# Shaping a nanobody against an Acinetobacter DUF4377 protein

The target is a DUF4377 domain-containing protein from Acinetobacter stercoris, and the sequence used may cover just one domain.

Target sequence: MKYFIFSLLIPLTGLICTQTQASPSNNYKTVYFEIAPHTKKCTGEGTFNCLQVKELKYNHGKKVYLDKNWKSFYGNIQGFTHNPKQVNIVKLKEYKVHNPPADASSLRYELDKIIEQKSIQ

The site is mostly loops, chiefly Lys41 to Phe48, Lys71 to Gln78 and Val97 to Ser106, beside strands carrying Phe33, Glu55 and Tyr109. The binder is a 123-residue nanobody, with binding loops CDR1, CDR2 and CDR3 on a supporting framework.

Starting binder: QVQLQESGGGLVQAGGSLRVSCAASGRTFSFDFMAWFRQAPGKEREFLAAMYWDGSANYGDSVRGRFTISRDYAKNSVDLQLDGLRPEDTAVYYCAAVRLLRIRDSQRGKFYWGQGTQVTVSS

Here is the predicted structure of the unmutated complex.
Amino acid sequence: MKYFIFSLLIPLTGLICTQTQASPSNNYKTVYFEIAPHTKKCTGEGTFNCLQVKELKYNHGKKVYLDKNWKSFYGNIQGFTHNPKQVNIVKLKEYKVHNPPADASSLRYELDKIIEQKSIQ
Amino acid sequence: QVQLQESGGGLVQAGGSLRVSCAASGRTFSFDFMAWFRQAPGKEREFLAAMYWDGSANYGDSVRGRFTISRDYAKNSVDLQLDGLRPEDTAVYYCAAVRLLRIRDSQRGKFYWGQGTQVTVSS
Repeated sequence: MKYFIFSLLIPLTGLICTQTQASPSNNYKTVYFEIAPHTKKCTGEGTFNCLQVKELKYNHGKKVYLDKNWKSFYGNIQGFTHNPKQVNIVKLKEYKVHNPPADASSLRYELDKIIEQKSIQ
Repeated sequence: QVQLQESGGGLVQAGGSLRVSCAASGRTFSFDFMAWFRQAPGKEREFLAAMYWDGSANYGDSVRGRFTISRDYAKNSVDLQLDGLRPEDTAVYYCAAVRLLRIRDSQRGKFYWGQGTQVTVSS
């Protein structure tokens, strides 16, 4: 008798999409970008300019570039302000976020730390 | 596959304000950010503002401090508040939605454009 009472309590839990809100802090991947001082026009229809980036990693303290060439970065890096007189290497938190209204995965980038910053003159 | 509809354009006197809206619809709709652009006759299409899905925003230099981008979740729209309008702000205002595939797998984002709404500022 008392064991069947537990089945009546279960339906209330059911079914709500317990959509986790975006980006718990422990669900990110660390990535490193080198960010060029120059930007590049990345649409053929206007003045929208993209940061130019190369991904890298560190093996035993040594830089290993994953990209040979600059790639256009269309997204935003939260907490980073681009300066056209600097080359930056940045440590980023990369979040994979599955948030409405979209089912497709989206990548979000947040500045963790500036690793290197070199002024260009 | 995604449909963008701008609204809220019109005629306004210099110093006035307008609010333009961009509503997105379609079977499947997925984007990384929405942006506003404008194009005056004989000029290149100019970036004005972007609203990233995380709520952060970016602005073009010519409009910083005068224009404000915001999201209306109830309407599933991205709005641009145009304040302190000048005759040189006269243009067709375009909405764009941008989907980023992956930085390593794609050389660029995919842009989906609306048809535009005319804003005319009289002196």

Numbering runs sequentially along each chain and follows no antibody scheme. All structures and binding outcomes here are computed predictions, not assay measurements. Each candidate makes substitutions in the parent sequence, the best binder so far, and is compared with it.

## CDR2 and CDR3 around target Tyr74 and Asn76

The first candidate is S56T, in CDR2. The starting binder has no reliable modelled position on the target, so Ser56 has no contacts to describe. Predicted binding improves greatly, and S56T enters the parent sequence. Thr56 only grazes target Asn76, too little to explain such a change. Its branched side chain may help settle the loop.

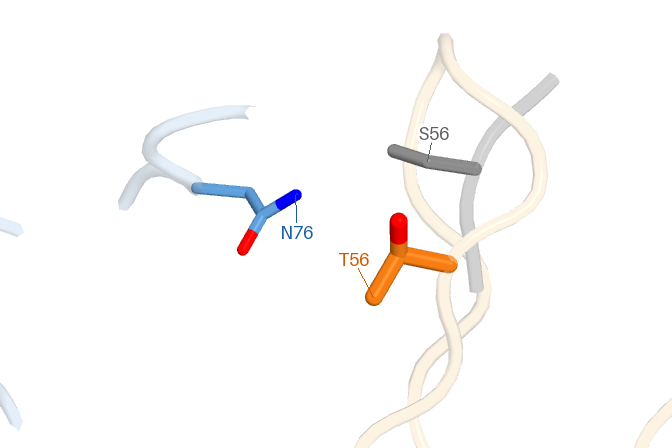
S56T near target Asn76, with the old side chain gray, the new one orange and target residues blue. These views use one predicted model apiece and draw its polar contacts as dashes; only those that persist from model to model count as bonds in the text.

F111H replaces a CDR3 phenylalanine that rests against target Thr43, Glu45 and Tyr74. This candidate is predicted to bind far more loosely than the parent sequence and is dropped. The model can no longer place the binder with confidence. In this parent, the arrangement may depend on a nonpolar ring that the smaller, more polar histidine cannot replace.

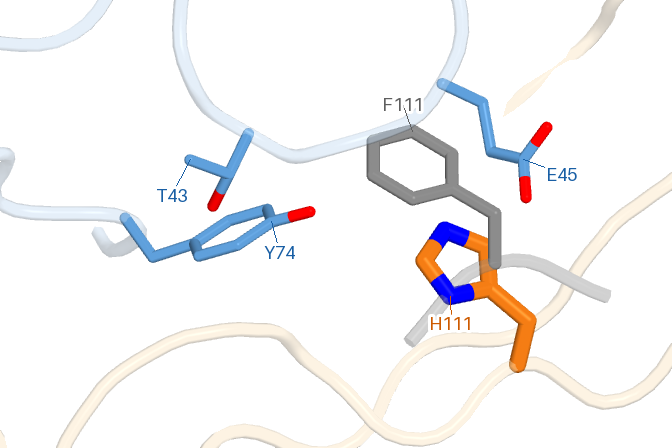
F111H with target Thr43, Glu45 and Tyr74.

Y52D+T56R alters CDR2, where Tyr52 lies against target Gly75 and Asn76 and Thr56 brushes Asn76. Its predicted grip is far looser, so the parent stays. Asp52 hydrogen-bonds to Asn76, while Arg56 skims target Asn76 through Gly79. The binder shifts, gaining contacts with target Asn99 and Leu107 but losing framework contacts with target Thr47. This candidate alone cannot divide the blame between the substitutions.

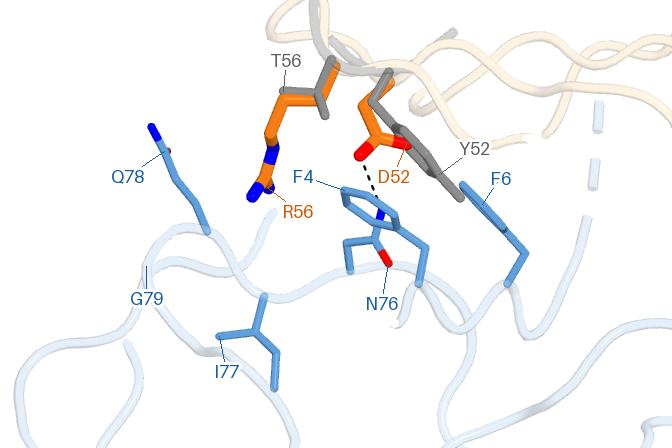
Y52D+T56R near target Asn76, Ile77, Gln78 and Gly79, with the old binder laid onto the new pose.

S106F enlarges a CDR3 serine that has no lasting contact with the target. In the model it behaves as a weaker binder and is set aside. Phe106 leans on target Lys71, and the binder moves. Accommodating the ring may cost more than the new contact returns.

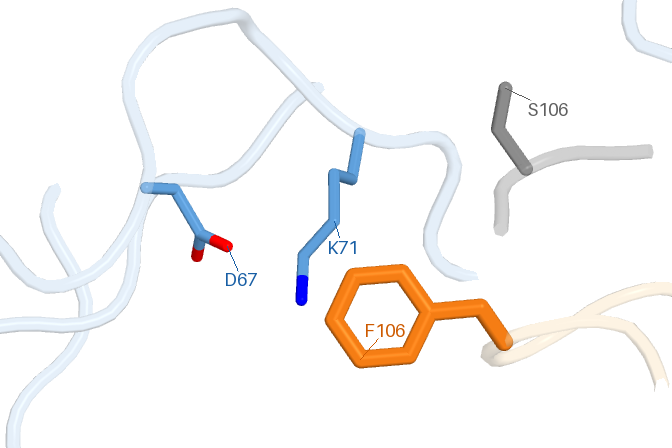
S106F near target Asp67 and Lys71, with the old binder laid onto the new pose.

G109L adds a side chain to a CDR3 glycine that just reaches target Tyr74. The computed binding call is essentially no change, and the parent keeps glycine. Leu109 nestles against target Phe48 and Tyr74. The binder shifts, bringing its Trp53 onto target Val97 but breaking the hydrogen bond from its Asp54 to target Asn76. Gains and losses plausibly cancel.

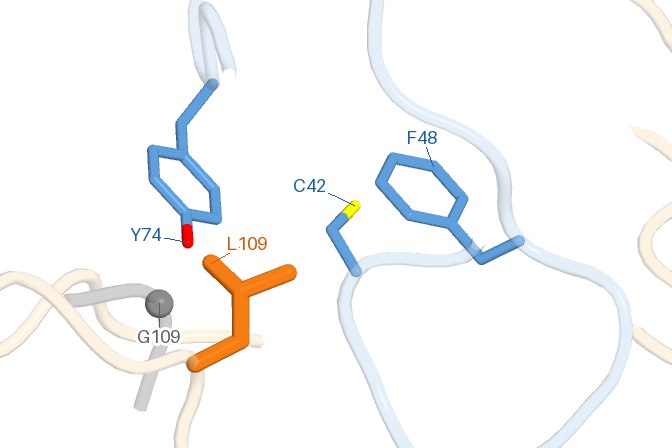
G109L with target Cys42, Phe48 and Tyr74.

Y52D now comes alone, removing the ring that covers target Gly75 and Asn76. Next to the parent sequence, it is predicted to bind worse and is not kept. Asp52 touches and hydrogen-bonds to Asn76 but leaves Gly75, and binder Glu44 loses target Gly46 and Thr47. A polar bond seems a poor exchange for a broad ring. The loss is smaller than with Y52D+T56R, suggesting that Arg56 adds a penalty in that pair.

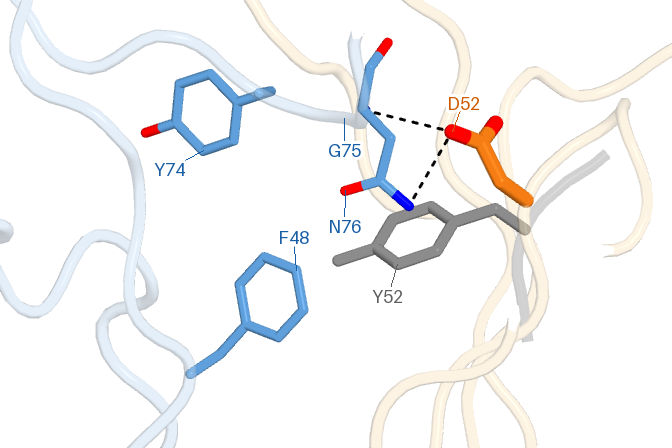
Y52D with target Phe48, Tyr74, Gly75 and Asn76.

S106Y tries another ring in place of the unengaged CDR3 serine. Predicted binding worsens, and the parent is unchanged. Tyr106 finds no stable partner, while binder Phe111 loses its contact with target Thr43. As with phenylalanine, this parent's pose appears to offer a large ring no useful seat here.

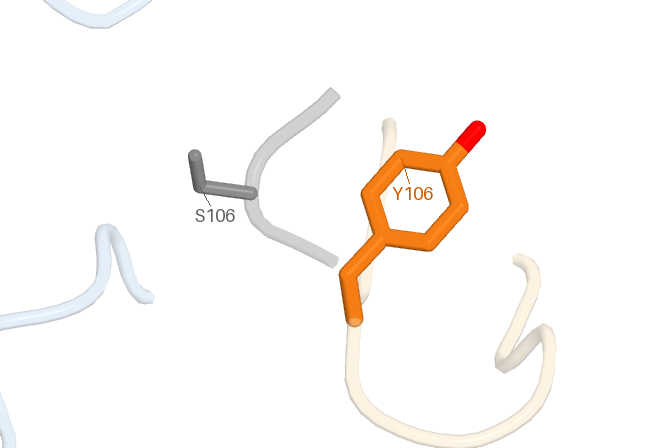
S106Y, with the old binder laid onto the new pose and no target residue close enough to draw.

## The loops facing target Lys71 to Asn76

R104W replaces a CDR3 arginine that lightly touches target Glu55 and Lys71. The candidate is expected to be far looser than the parent sequence and is discarded. No dependable pose emerges. Such faint original contacts do not explain the loss, though a bulky, rigid tryptophan may disturb a loop that suits a flexible, charged side chain.

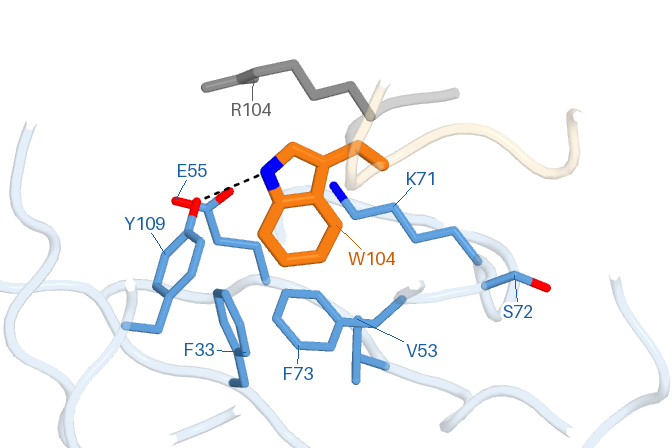
R104W with target residues including Glu55, Lys71 and Phe73.

Y52K swaps the CDR2 ring on target Gly75 and Asn76 for a positively charged chain. The modelled grip is far looser, so Tyr52 stays. Again the binder cannot be placed reliably. Since both aspartate and lysine fare poorly, the position probably needs a flat, largely nonpolar surface more than either charge.

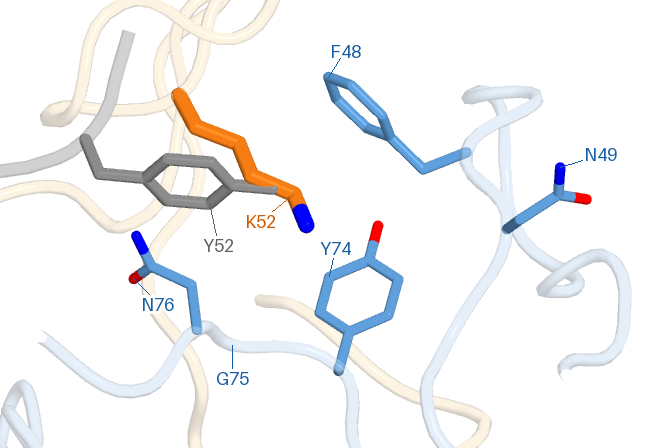
Y52K with target Phe48, Tyr74, Gly75 and Asn76.

Q107F changes a CDR3 glutamine with no consistent target partner. It behaves as an improved binder in the prediction and becomes the parent sequence, alongside S56T. Phe107 settles against target Phe33, Lys71 and Phe73, and binder Leu100 gains contact with target Phe73 and Tyr109. Binder Arg99 trades a salt bridge with target Asp103 for a hydrogen bond to the backbone of target Ala104. The likely benefit is burial of a nonpolar ring among aromatic rings and the hydrocarbon stem of a lysine.

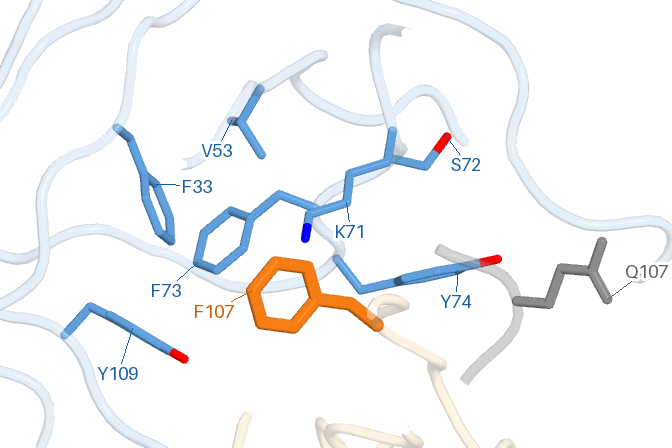
Q107F with target Phe33, Lys71 and Phe73 among others, the old binder laid onto the new pose.

Y52H puts a smaller ring in CDR2, where Tyr52 now rests on target Asn76. The computed binding call is a loss, and tyrosine is retained. His52 also rests on Asn76, so the contacts do not explain the difference. A preference for a larger, less polar ring would fit all the substitutions so far.

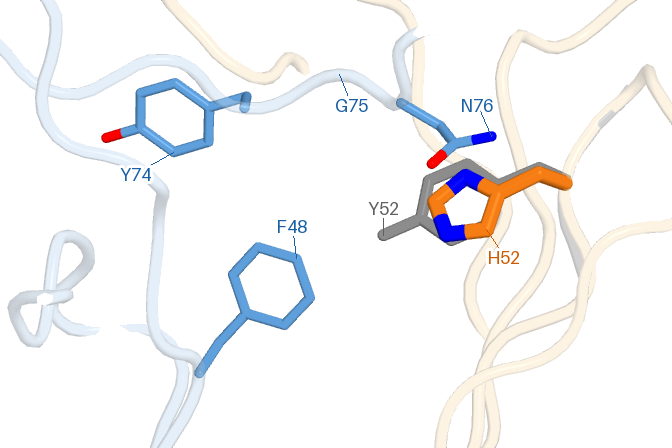
Y52H with target Phe48, Tyr74, Gly75 and Asn76.

R27H+R102Y replaces arginines in CDR1 and CDR3. Arg27 grazes target Pro101. Arg102 forms salt bridges with target Glu55 and Glu94, hydrogen-bonds to target Tyr109 and touches target Leu107, while lying near the like charge of target Lys71. Next to the parent sequence, the pair is predicted to bind worse and is dropped. His27 has no lasting contact. Tyr102 keeps Leu107 and hydrogen-bonds to Glu55, but cannot form salt bridges. Lost charge pairing is a plausible cause, although neither substitution is tested alone.

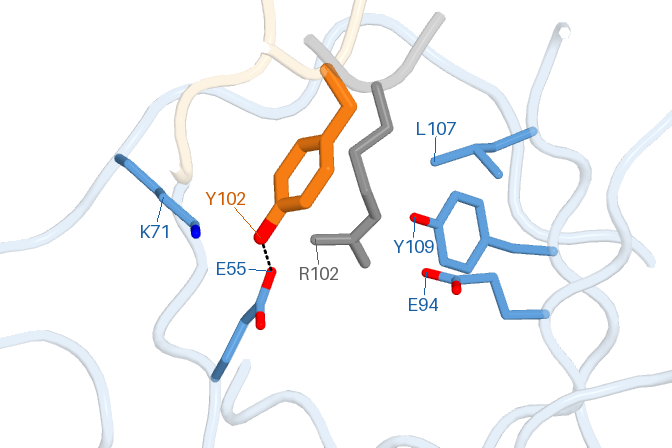
R102Y with target Glu55, Lys71, Glu94, Leu107 and Tyr109.

F29T+F107Y changes CDR1 Phe29, which brushes target Asn99, and CDR3 Phe107, seated on target Phe33, Lys71 and Phe73. Predicted binding worsens sharply, and the parent stands. Thr29 has no persistent partner, while Tyr107 keeps the same neighbors as phenylalanine. The contacts offer little explanation. The added hydroxyl may be awkward to bury, or Phe29 may support the shape of CDR1.

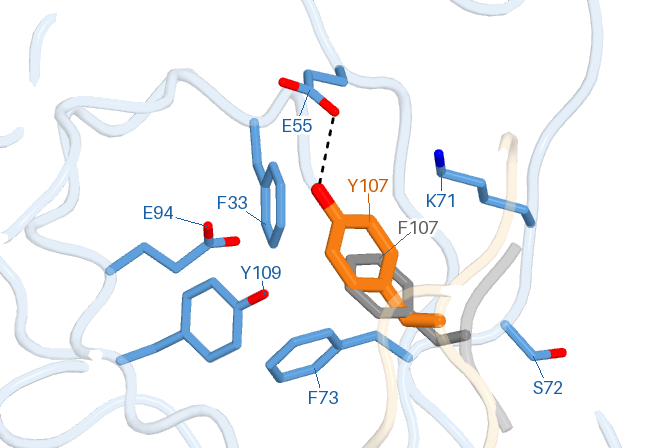
F107Y with target residues including Phe33, Lys71 and Phe73.

## The loops facing target Thr43, Tyr74 and Arg108

D32A+F111H changes CDR1 Asp32, which forms a salt bridge with target Arg108, and CDR3 Phe111, which lies on target Thr43 and Glu45. This candidate is likely tighter than the parent sequence, according to the model, and both substitutions carry forward. Ala32 now meets target Tyr74, and His111 stays on Thr43. The binder shifts, bringing its Phe33 onto target Cys42 and Thr43 and its Phe37 onto target Gly46, while hydrogen bonds to target Arg108 and Asn76 disappear.

Releasing the salt bridge may permit better packing elsewhere. F111H fared badly on its own, but both its companion substitution and the parent differ here, so neither change can take the credit alone.

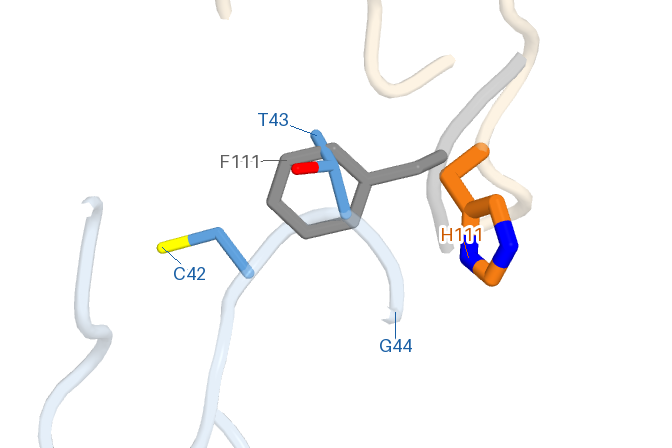
F111H with target Cys42, Thr43 and Gly44, the old binder laid onto the new pose.

Y52F+S106Y changes CDR2 and CDR3 together. In the shifted pose, Tyr52 contacts target Phe48, Gly75 and Asn76, while binder Ser106 touches target Phe73 and shares a backbone hydrogen bond with target Tyr74. The predicted grip is tighter, and the pair is adopted. Phe52 keeps the tyrosine's contacts, suggesting that the ring matters more than its hydroxyl. Tyr106 retains the backbone bond, spreads across target Phe73, Gly75, Leu107 and Tyr109, and hydrogen-bonds to the backbone of Leu107.

Position 106 now faces the target, which may explain why a ring is accommodated here after faring poorly earlier. The separate contributions of the substitutions remain unknown.

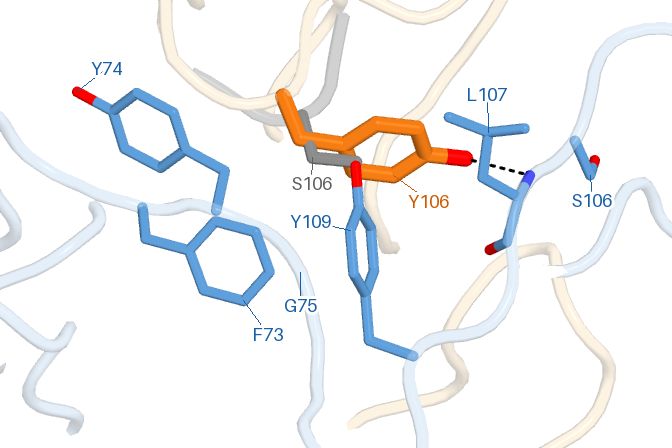
S106Y with target Phe73, Tyr74, Gly75, Ser106, Leu107 and Tyr109.

## The assembled interface

The best design carries D32A+Y52F+S56T+S106Y+Q107F+F111H. It has a confidently modelled interface and is predicted to bind far better than the starting sequence.

Final binder: QVQLQESGGGLVQAGGSLRVSCAASGRTFSFAFMAWFRQAPGKEREFLAAMFWDGTANYGDSVRGRFTISRDYAKNSVDLQLDGLRPEDTAVYYCAAVRLLRIRDYFRGKHYWGQGTQVTVSS

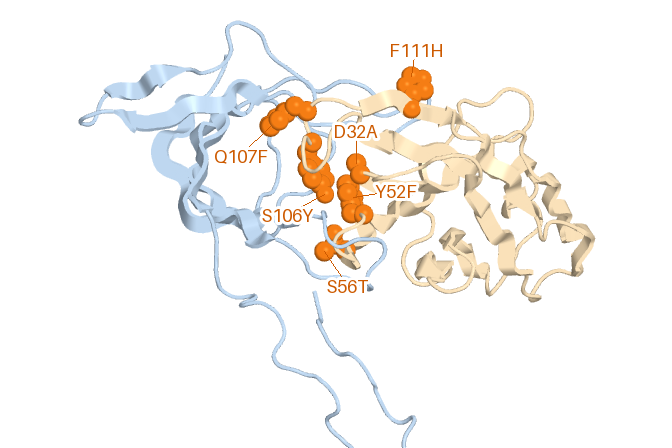
The final complex, with the target pale blue, the binder pale orange and side chains that differ from the start as orange spheres.

## What this target wants from a binder

The predictions favor aromatic packing around target Phe73 to Asn76. Binder position 107 suits phenylalanine, seated against target Phe33, Val53, Glu55, Lys71 and Phe73. Position 52 suits phenylalanine or tyrosine over target Phe48, Gly75 and Asn76. Threonine is favored at 56, though its role appears indirect. Tyr106, Ala32 and His111 are supported only in combination and in the later pose.

The binder's framework also carries the modelled interface. Its Phe37 and Phe47 cover target Phe48, and its Trp113 meets target Thr43 and Glu45. Binder Glu44, Arg45 and Arg71 form salt bridges with target Lys41, Glu45 and Asp103, respectively. These framework positions are never varied, so their importance is inferred from structure alone.

The predictions argue against aspartate, lysine or histidine at binder position 52, arginine at 56 alongside Asp52, tryptophan at 104, and a large ring at 106 before that position faces the target. They also favor keeping Arg27 with Arg102, and Phe29 with Phe107, although these are tested only as pairs.